Side-chain changes in an antibody Fv modelled against PTS ascorbate transporter subunit IIB

The surface that this antibody Fv covers on its target, a bacterial PTS ascorbate transporter subunit IIB, comprises a glycine-rich loop, the helix that follows it, and parts of neighbouring loops and helices. All structures and effects described here are computed from predicted complexes, and none is measured.

Target sequence: MKILTVCGLGMGSSLILKMNVEAVLKQHGIQASVEHMDVSSAASANADVVITNAELVDNLKHLSCPVVVVNNYIDNAEITAALTQAKILPAGEPS

Starting Fv: VH: QVQLVQSGAEVKKPGSSVKVSCKASGGLYKYLNISWVRQAPGQGLEWMGGIIVIVGEANYAQKFQGRVTITADESSAYMELSSLRSEDTAVYYCATFFLYTSKYALEYWGQGTLVTVSS VL: DIQMTQSPSTLSASVGDRVTITCRASQNIIFFLAWYQQKPGKAPNLLIYKASTLQTGVPSRFSGSGSGTEFTLTISSLQPDDLATYYCQQDSEIRTFGQGTKVEVK

This is the structural model for those sequences.
Amino acid sequence: MKILTVCGLGMGSSLILKMNVEAVLKQHGIQASVEHMDVSSAASANADVVITNAELVDNLKHLSCPVVVVNNYIDNAEITAALTQAKILPAGEPS
Amino acid sequence: QVQLVQSGAEVKKPGSSVKVSCKASGGLYKYLNISWVRQAPGQGLEWMGGIIVIVGEANYAQKFQGRVTITADESSAYMELSSLRSEDTAVYYCATFFLYTSKYALEYWGQGTLVTVSS
Amino acid sequence: DIQMTQSPSTLSASVGDRVTITCRASQNIIFFLAWYQQKPGKAPNLLIYKASTLQTGVPSRFSGSGSGTEFTLTISSLQPDDLATYYCQQDSEIRTFGQGTKVEVK
Repeated sequence: MKILTVCGLGMGSSLILKMNVEAVLKQHGIQASVEHMDVSSAASANADVVITNAELVDNLKHLSCPVVVVNNYIDNAEITAALTQAKILPAGEPS
Repeated sequence: QVQLVQSGAEVKKPGSSVKVSCKASGGLYKYLNISWVRQAPGQGLEWMGGIIVIVGEANYAQKFQGRVTITADESSAYMELSSLRSEDTAVYYCATFFLYTSKYALEYWGQGTLVTVSS
Repeated sequence: DIQMTQSPSTLSASVGDRVTITCRASQNIIFFLAWYQQKPGKAPNLLIYKASTLQTGVPSRFSGSGSGTEFTLTISSLQPDDLATYYCQQDSEIRTFGQGTKVEVK
């Protein structure tokens, strides 16, 4: 399982999202490879799921894998919901 | 909402180094991407480099590679410029944005620090 | 590093005029461009980010447009408070500014 977090050009925001995705995955005992990239690099990347903000979805619509949205990269509830939507976390998790 | 307060003006001799500080308050400091931008008298803005605070990773403009070092501690970022020349006389700004937003532009600016290099 | 070319270098206009400043990037930067206003003796202020989004508190007479390599800042009706130097800046890991455009009143 390879997860790609994507932000604007070279900003490091996707690194913040990567770190928080890794933390949520660790809390749930899920092993996955999480990589971060900017939007220009993501155009040629291979991943099972891409996580990005709503403003960049259109720039990533050519990818064959699911693209899910997190707008606040430090909101762990939003990140958990996105990982559940992507079927990385189990459906029906108690909140 | 972050406030950036920079260290005071400095007068330096050619060949020496200067270290300018930028103290951040009022925000989530570890999520800052802090840039250093200089402006020589009558000239435009020139980006020197920046640092991602949470990981301590710095990047530099090609022009300044080898002369500039950018670091950060728990509340402040620092820019050190070595081998000073008279053309390094400028106002030095720190400027930042929060990595978790989608703005990416330099939203918050320090007041500037005048560095004068004279023989 | 990505080169940013602004035009014009100096612009003279009357109060009420429509003012247009252009900025060209040496390669495709999508919409990752910001505009700043700087008055003498002051730090720059962010006007526009992501090419066209107005920063909170900026008057609506300012607007931005463009994508890819060509970008425009427009002031629909120049006010005396708009006398400043304007800079574009691309928002990659290695940032670069345009040379600046000084706006003067006739």

Numbering is sequential along each chain. Antibody residues are marked VH or VL, and unmarked residues belong to the target. Each round is compared with the current lead, initially the starting Fv, and changes made together share one outcome.

Round 1, VH Val55→Trp/VH Leu99→Gln/VL Ile30→Thr, gives a predicted loss. In the lead, VH Val55 in CDR-H2 rests on Leu15, while VH Leu99 in CDR-H3 lies against Gly12, Ser13 and Ile16, its backbone hydrogen-bonded to Ser13. VL Ile30 is peripheral. The variant has no reliable placement, but extra bulk and polarity may suit this largely nonpolar helix face poorly.

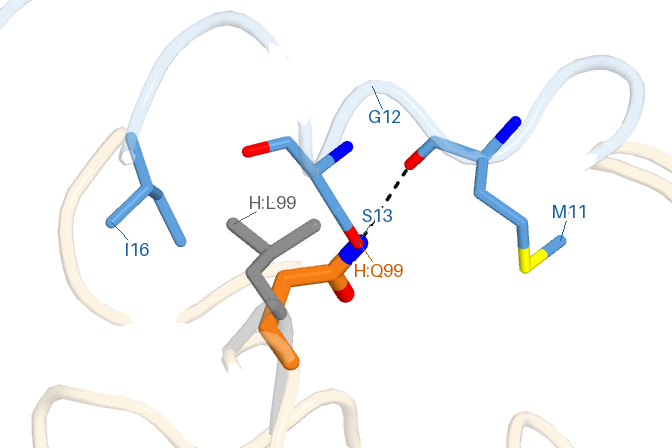
VH Leu99→Gln beside Met11, Gly12, Ser13 and Ile16, with the old side chain gray, the new one orange and target residues blue. Throughout, dashed lines are the polar contacts of just the one model drawn; the text follows the consensus of the predictions, so the two can differ.

In round 2, VH Tyr31→Ile/VH Tyr100→Asn brings a predicted loss. VH Tyr31 in CDR-H1 covers Ile16 and Ile74, and VH Tyr100 in CDR-H3 also meets Ile74. Removing both rings plausibly uncovers this hydrophobic patch, although the new complex is too uncertain to show it.

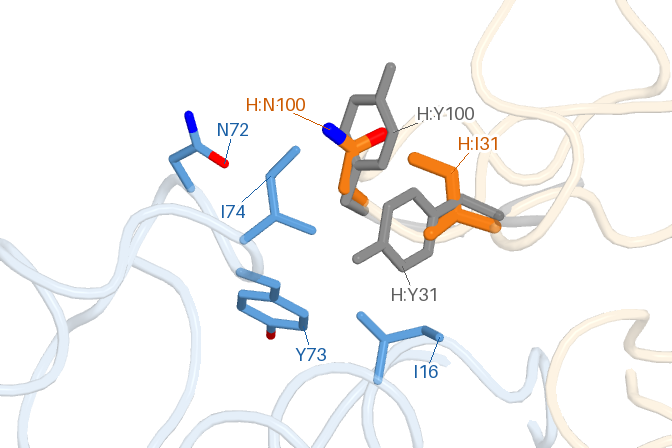
VH Tyr100→Asn and VH Tyr31→Ile near Ile16, Tyr73 and Ile74.

A predicted loss follows VL Phe32→Trp/VL Ser92→Ile/VL Glu93→Leu in round 3. The original residues surround Leu9: VL Phe32 in CDR-L1 contacts it along with Gly8, Val39 and Leu56, while in CDR-L3 VL Ser92 touches it and VL Glu93 pairs with it backbone to backbone. Larger or greasier side chains may disturb this fit, but no dependable pose emerges.

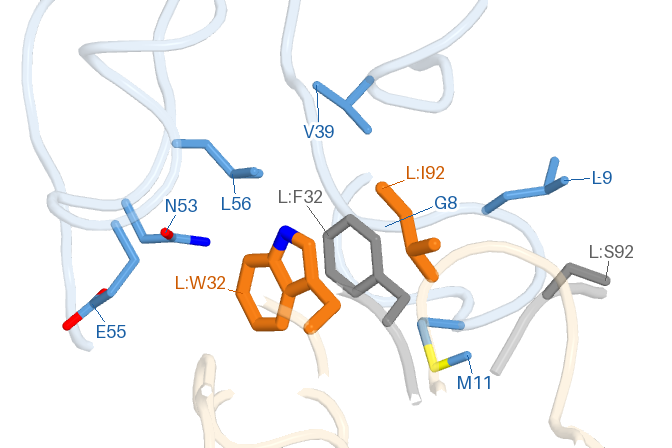
VL Phe32→Trp and VL Ser92→Ile around Gly8, Leu9, Val39 and Leu56.

Round 4 makes VH Leu99→Lys/VL Phe32→Asp, for a predicted loss. Both changes put a charge where a nonpolar side chain meets the target, at Ile16 and at Leu9 and Leu56 respectively. The cost of burying charges is a likely cause, though the binding geometry is unresolved.

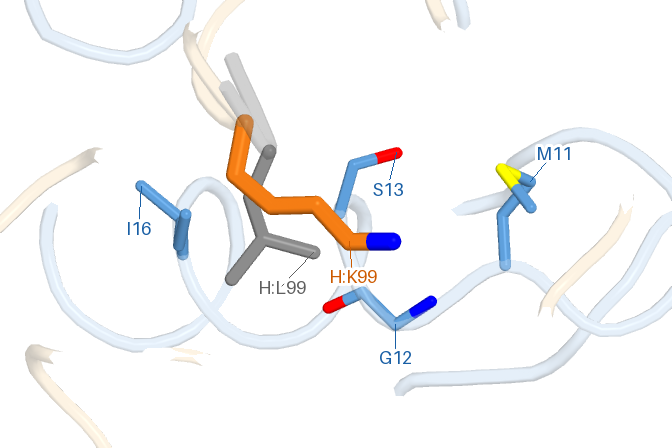
VH Leu99→Lys next to Gly12, Ser13 and Ile16.

With VH Asn33→Arg/VL Phe32→Ile, round 5 leaves the prediction essentially unchanged. VH position 33 in CDR-H1 goes from grazing Met11 to grazing Gly10. The VL isoleucine keeps Gly8 but gives up Leu9, Val39 and Leu56, so the ring appears dispensable in this pairing. The lead is retained.

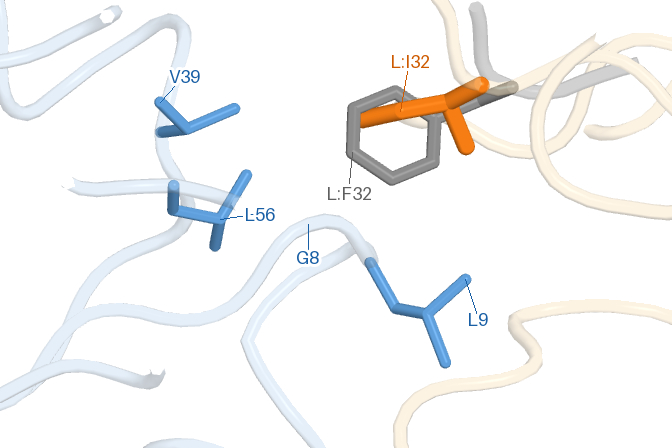
VL Phe32→Ile with Gly8, Leu9, Val39 and Leu56.

Round 6, VH Tyr100→Trp/VL Asp91→Tyr, yields a predicted loss. The first change enlarges the ring on Ile74, and the second adds a ring in CDR-L3, where the aspartate only brushes Leu9 and Met11. Crowding is possible, but the variant cannot be placed well enough to tell.

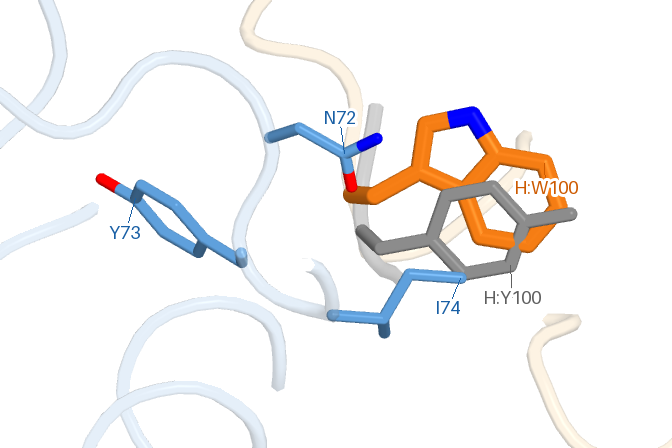
VH Tyr100→Trp alongside Asn72, Tyr73 and Ile74.

Round 7, VH Asn33→Tyr/VH Glu107→Gln, yields a predicted gain. VH position 33 still only skims Met11, and VH position 107 in CDR-H3 has no consistent target contact in either form. Elsewhere, VH Tyr100 gains a backbone hydrogen bond with Tyr73 and VH Tyr104 reaches Ser13, while VL Phe31 leaves Leu56 and VL Phe32 leaves Val39. The effect therefore seems indirect, perhaps through the seating of CDR-H3. This variant becomes the current lead.

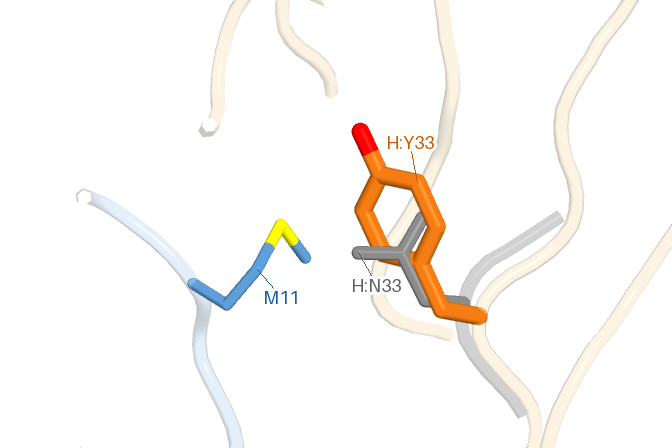
VH Asn33→Tyr near Met11.

In round 8, VH Tyr31→Glu/VL Ile29→Asp produces a large predicted loss. The VH tyrosine covers Ile16 and Ile74, and the VL isoleucine, in CDR-L1, lies on Leu9. No credible pose is obtained, but carboxylates are poor partners for these aliphatic side chains.

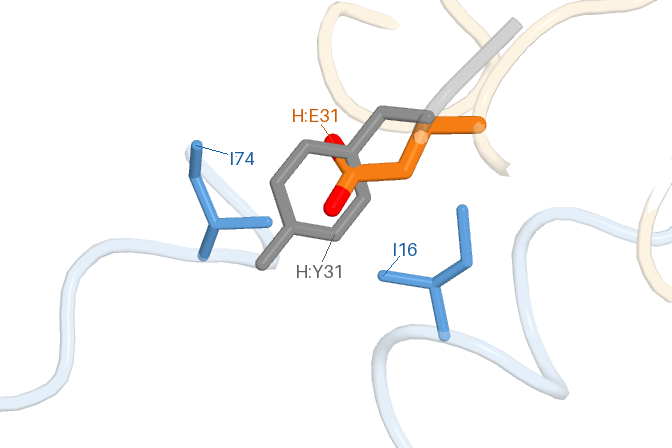
VH Tyr31→Glu beside Ile16 and Ile74.

In round 9, VH Tyr104→Glu/VH Gln107→Glu/VL Arg95→Lys produces a large predicted gain. VH Tyr104 in CDR-H3 lies against Gly8 and Ser13 and hydrogen-bonds to the Gly8 backbone, whereas the glutamate hydrogen-bonds to Ser13. That serine sits near the start of a helix, where negative charge is generally favorable. VH position 107 regains its original residue, still without steady contact, and VL position 95 in CDR-L3 loses its faint touch on Met11.

Around these changes, VL Glu93 trades its backbone bond with Leu9 for a hydrogen bond to the Met11 backbone, VH Ile52 meets Gly12, and VH Ile54 leaves Ile16. VH Glu104 offers the most direct explanation, but its contribution is not isolated. All three changes pass into the current lead.

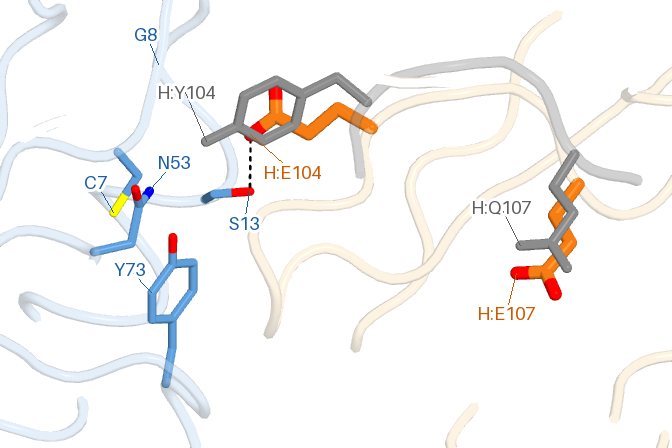
VH Tyr104→Glu and VH Gln107→Glu, shown with Cys7, Gly8, Ser13 and Asn53.

A large predicted loss accompanies VH Leu99→Ile/VL Ile30→Leu/VL Glu93→Pro in round 10. The VH isoleucine keeps Ile16 but loses Gly12, Ser13 and the backbone hydrogen bond, suggesting that shape matters here as well as hydrophobicity. The proline lies along Leu9, Gly10 and Met11 but cannot replace the glutamate's hydrogen bond. VL Leu30 reaches Val39, while CDR-H2 loses Gly12, Leu15 and Met19.

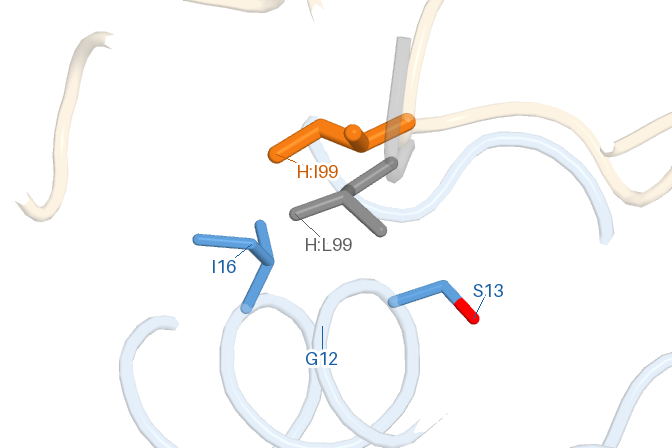
VH Leu99→Ile against Gly12, Ser13 and Ile16.

Round 11 introduces VL Ile29→Phe/VL Phe32→Tyr, and the predicted loss is large. Both positions lose Leu9, and the tyrosine also loses Leu56, keeping only Gly8. VH Glu104 and VL Lys95 now touch Met11, but VL Glu93 parts from it and VL Phe31 leaves Glu55. Since a similar retreat at VL position 32 is tolerated in round 5, the cause may lie at VL position 29 or in the wider shift.

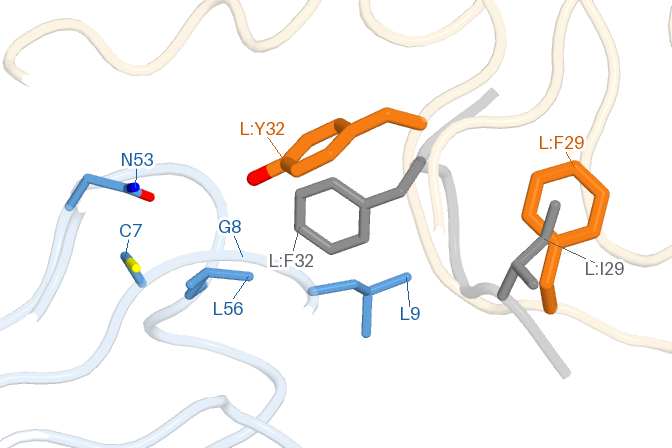
VL Phe32→Tyr and VL Ile29→Phe around Gly8, Leu9 and Leu56.

VH Val55→Leu/VH Ser102→Asp, in round 12, results in a large predicted loss. The leucine still meets Leu15. VH Ser102 in CDR-H3 hydrogen-bonds to Glu55, which an aspartate would tend to repel; the new residue instead touches Cys7 and bonds to Asn53 and the Gly8 backbone. These contacts apparently fail to compensate, as CDR-H2 loses Gly12 and Met19 and the VL Glu93 bond to Met11 breaks.

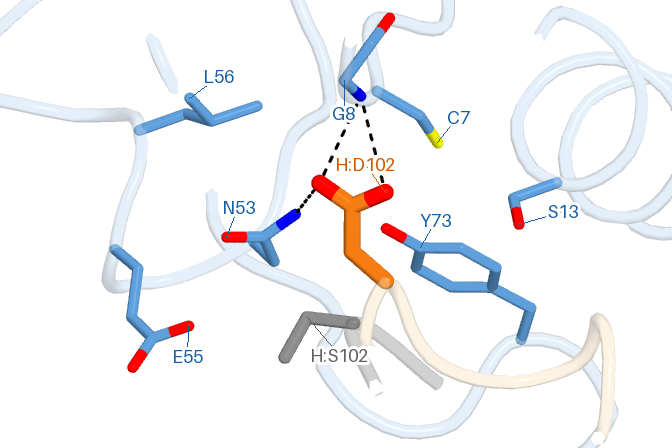
VH Ser102→Asp among Cys7, Gly8, Asn53 and Glu55.

For round 13, VH Tyr100→Trp/VL Ile29→Leu/VL Phe31→Tyr, the outcome is a large predicted loss. The tryptophan preserves the contacts with Tyr73 and Ile74, and the CDR-L1 tyrosine preserves those that VL Phe31 makes in this lead with Glu55 and Leu56. VL Leu29, however, loses Leu9, and the hydrogen bonds from VH Ser102 to Glu55 and VL Glu93 to Met11 disappear. Even conservative changes seem able to unsettle distant contacts.

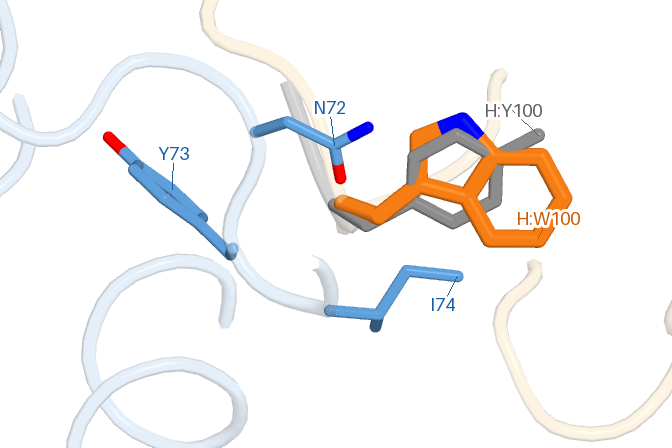
VH Tyr100→Trp by Asn72, Tyr73 and Ile74.

Round 14 pairs VH Ser102→Asn/VL Phe31→Lys and gives a large predicted loss. The asparagine abandons Glu55 for Tyr73 and the Asn71 backbone, so even a neutral replacement misses the serine's partner, perhaps because it is longer. The lysine loses Leu56 and only grazes Glu55 despite its complementary charge. The bonds from VH Tyr100 to Tyr73 and VL Glu93 to Met11 also break.

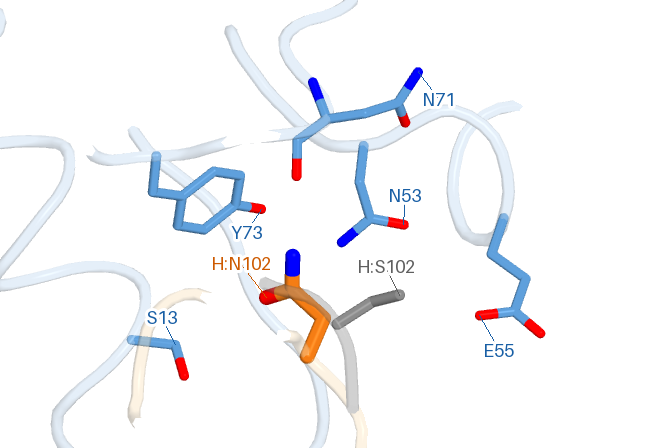
VH Ser102→Asn with Asn53, Glu55, Asn71 and Tyr73.

Round 15, VH Ile52→Asn/VH Leu99→Gln/VL Phe31→Val, comes out as a predicted loss. The CDR-H2 asparagine only skirts Gly12, where the isoleucine sits closely, and the glutamine keeps Ile16 but loses Gly12 and Ser13. The smaller valine retains Glu55 without Leu56. Thinner nonpolar cover over both helices is a reasonable explanation.

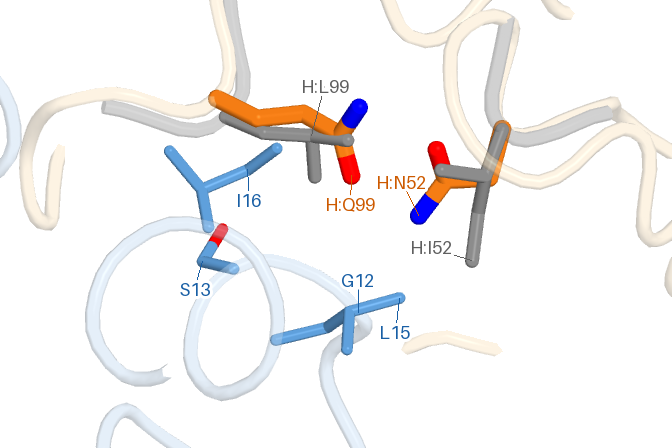
VH Leu99→Gln and VH Ile52→Asn along Gly12, Ser13, Leu15 and Ile16.

The best design is the lead from round 9, carrying VH Asn33→Tyr/VH Tyr104→Glu/VL Arg95→Lys. It represents a large predicted gain over the start, with a modelled interface of moderate confidence.

Final Fv: VH: QVQLVQSGAEVKKPGSSVKVSCKASGGLYKYLYISWVRQAPGQGLEWMGGIIVIVGEANYAQKFQGRVTITADESSAYMELSSLRSEDTAVYYCATFFLYTSKEALEYWGQGTLVTVSS VL: DIQMTQSPSTLSASVGDRVTITCRASQNIIFFLAWYQQKPGKAPNLLIYKASTLQTGVPSRFSGSGSGTEFTLTISSLQPDDLATYYCQQDSEIKTFGQGTKVEVK

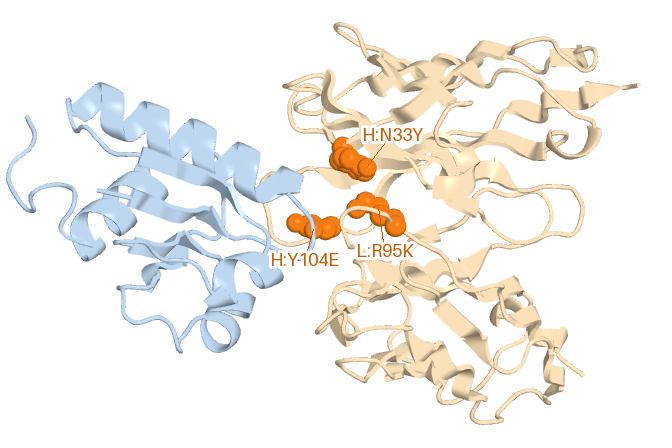
The final complex, with the target pale blue, the Fv pale orange and side chains that differ from the start as orange spheres.

The predictions favor a binder that combines closely fitted nonpolar cover with well-placed hydrogen bonds, though no change is tested alone. The helix from Gly12 to Met19 takes aliphatic residues: VH Ile52, Ile54, Val55 and Leu99. Ile74 takes the rings of VH Tyr31 and Tyr100, the latter also pairing with the Tyr73 backbone. Leu9 and Leu56 are covered by VL Ile29, Phe31 and Phe32, with small VL Ser92 alongside; VL position 32 also tolerates isoleucine in one pairing.

The favored polar contacts are glutamates at VH 104 and VL 93, bonding to Ser13 and the Met11 backbone, and VH Ser102 and VL Lys50 holding Glu55 by a hydrogen bond and a salt bridge. The predictions argue against charges on the hydrophobic patches, larger rings where existing ones fit, longer side chains at VH 102, and even isomeric replacements of VH Leu99 or VL Ile29.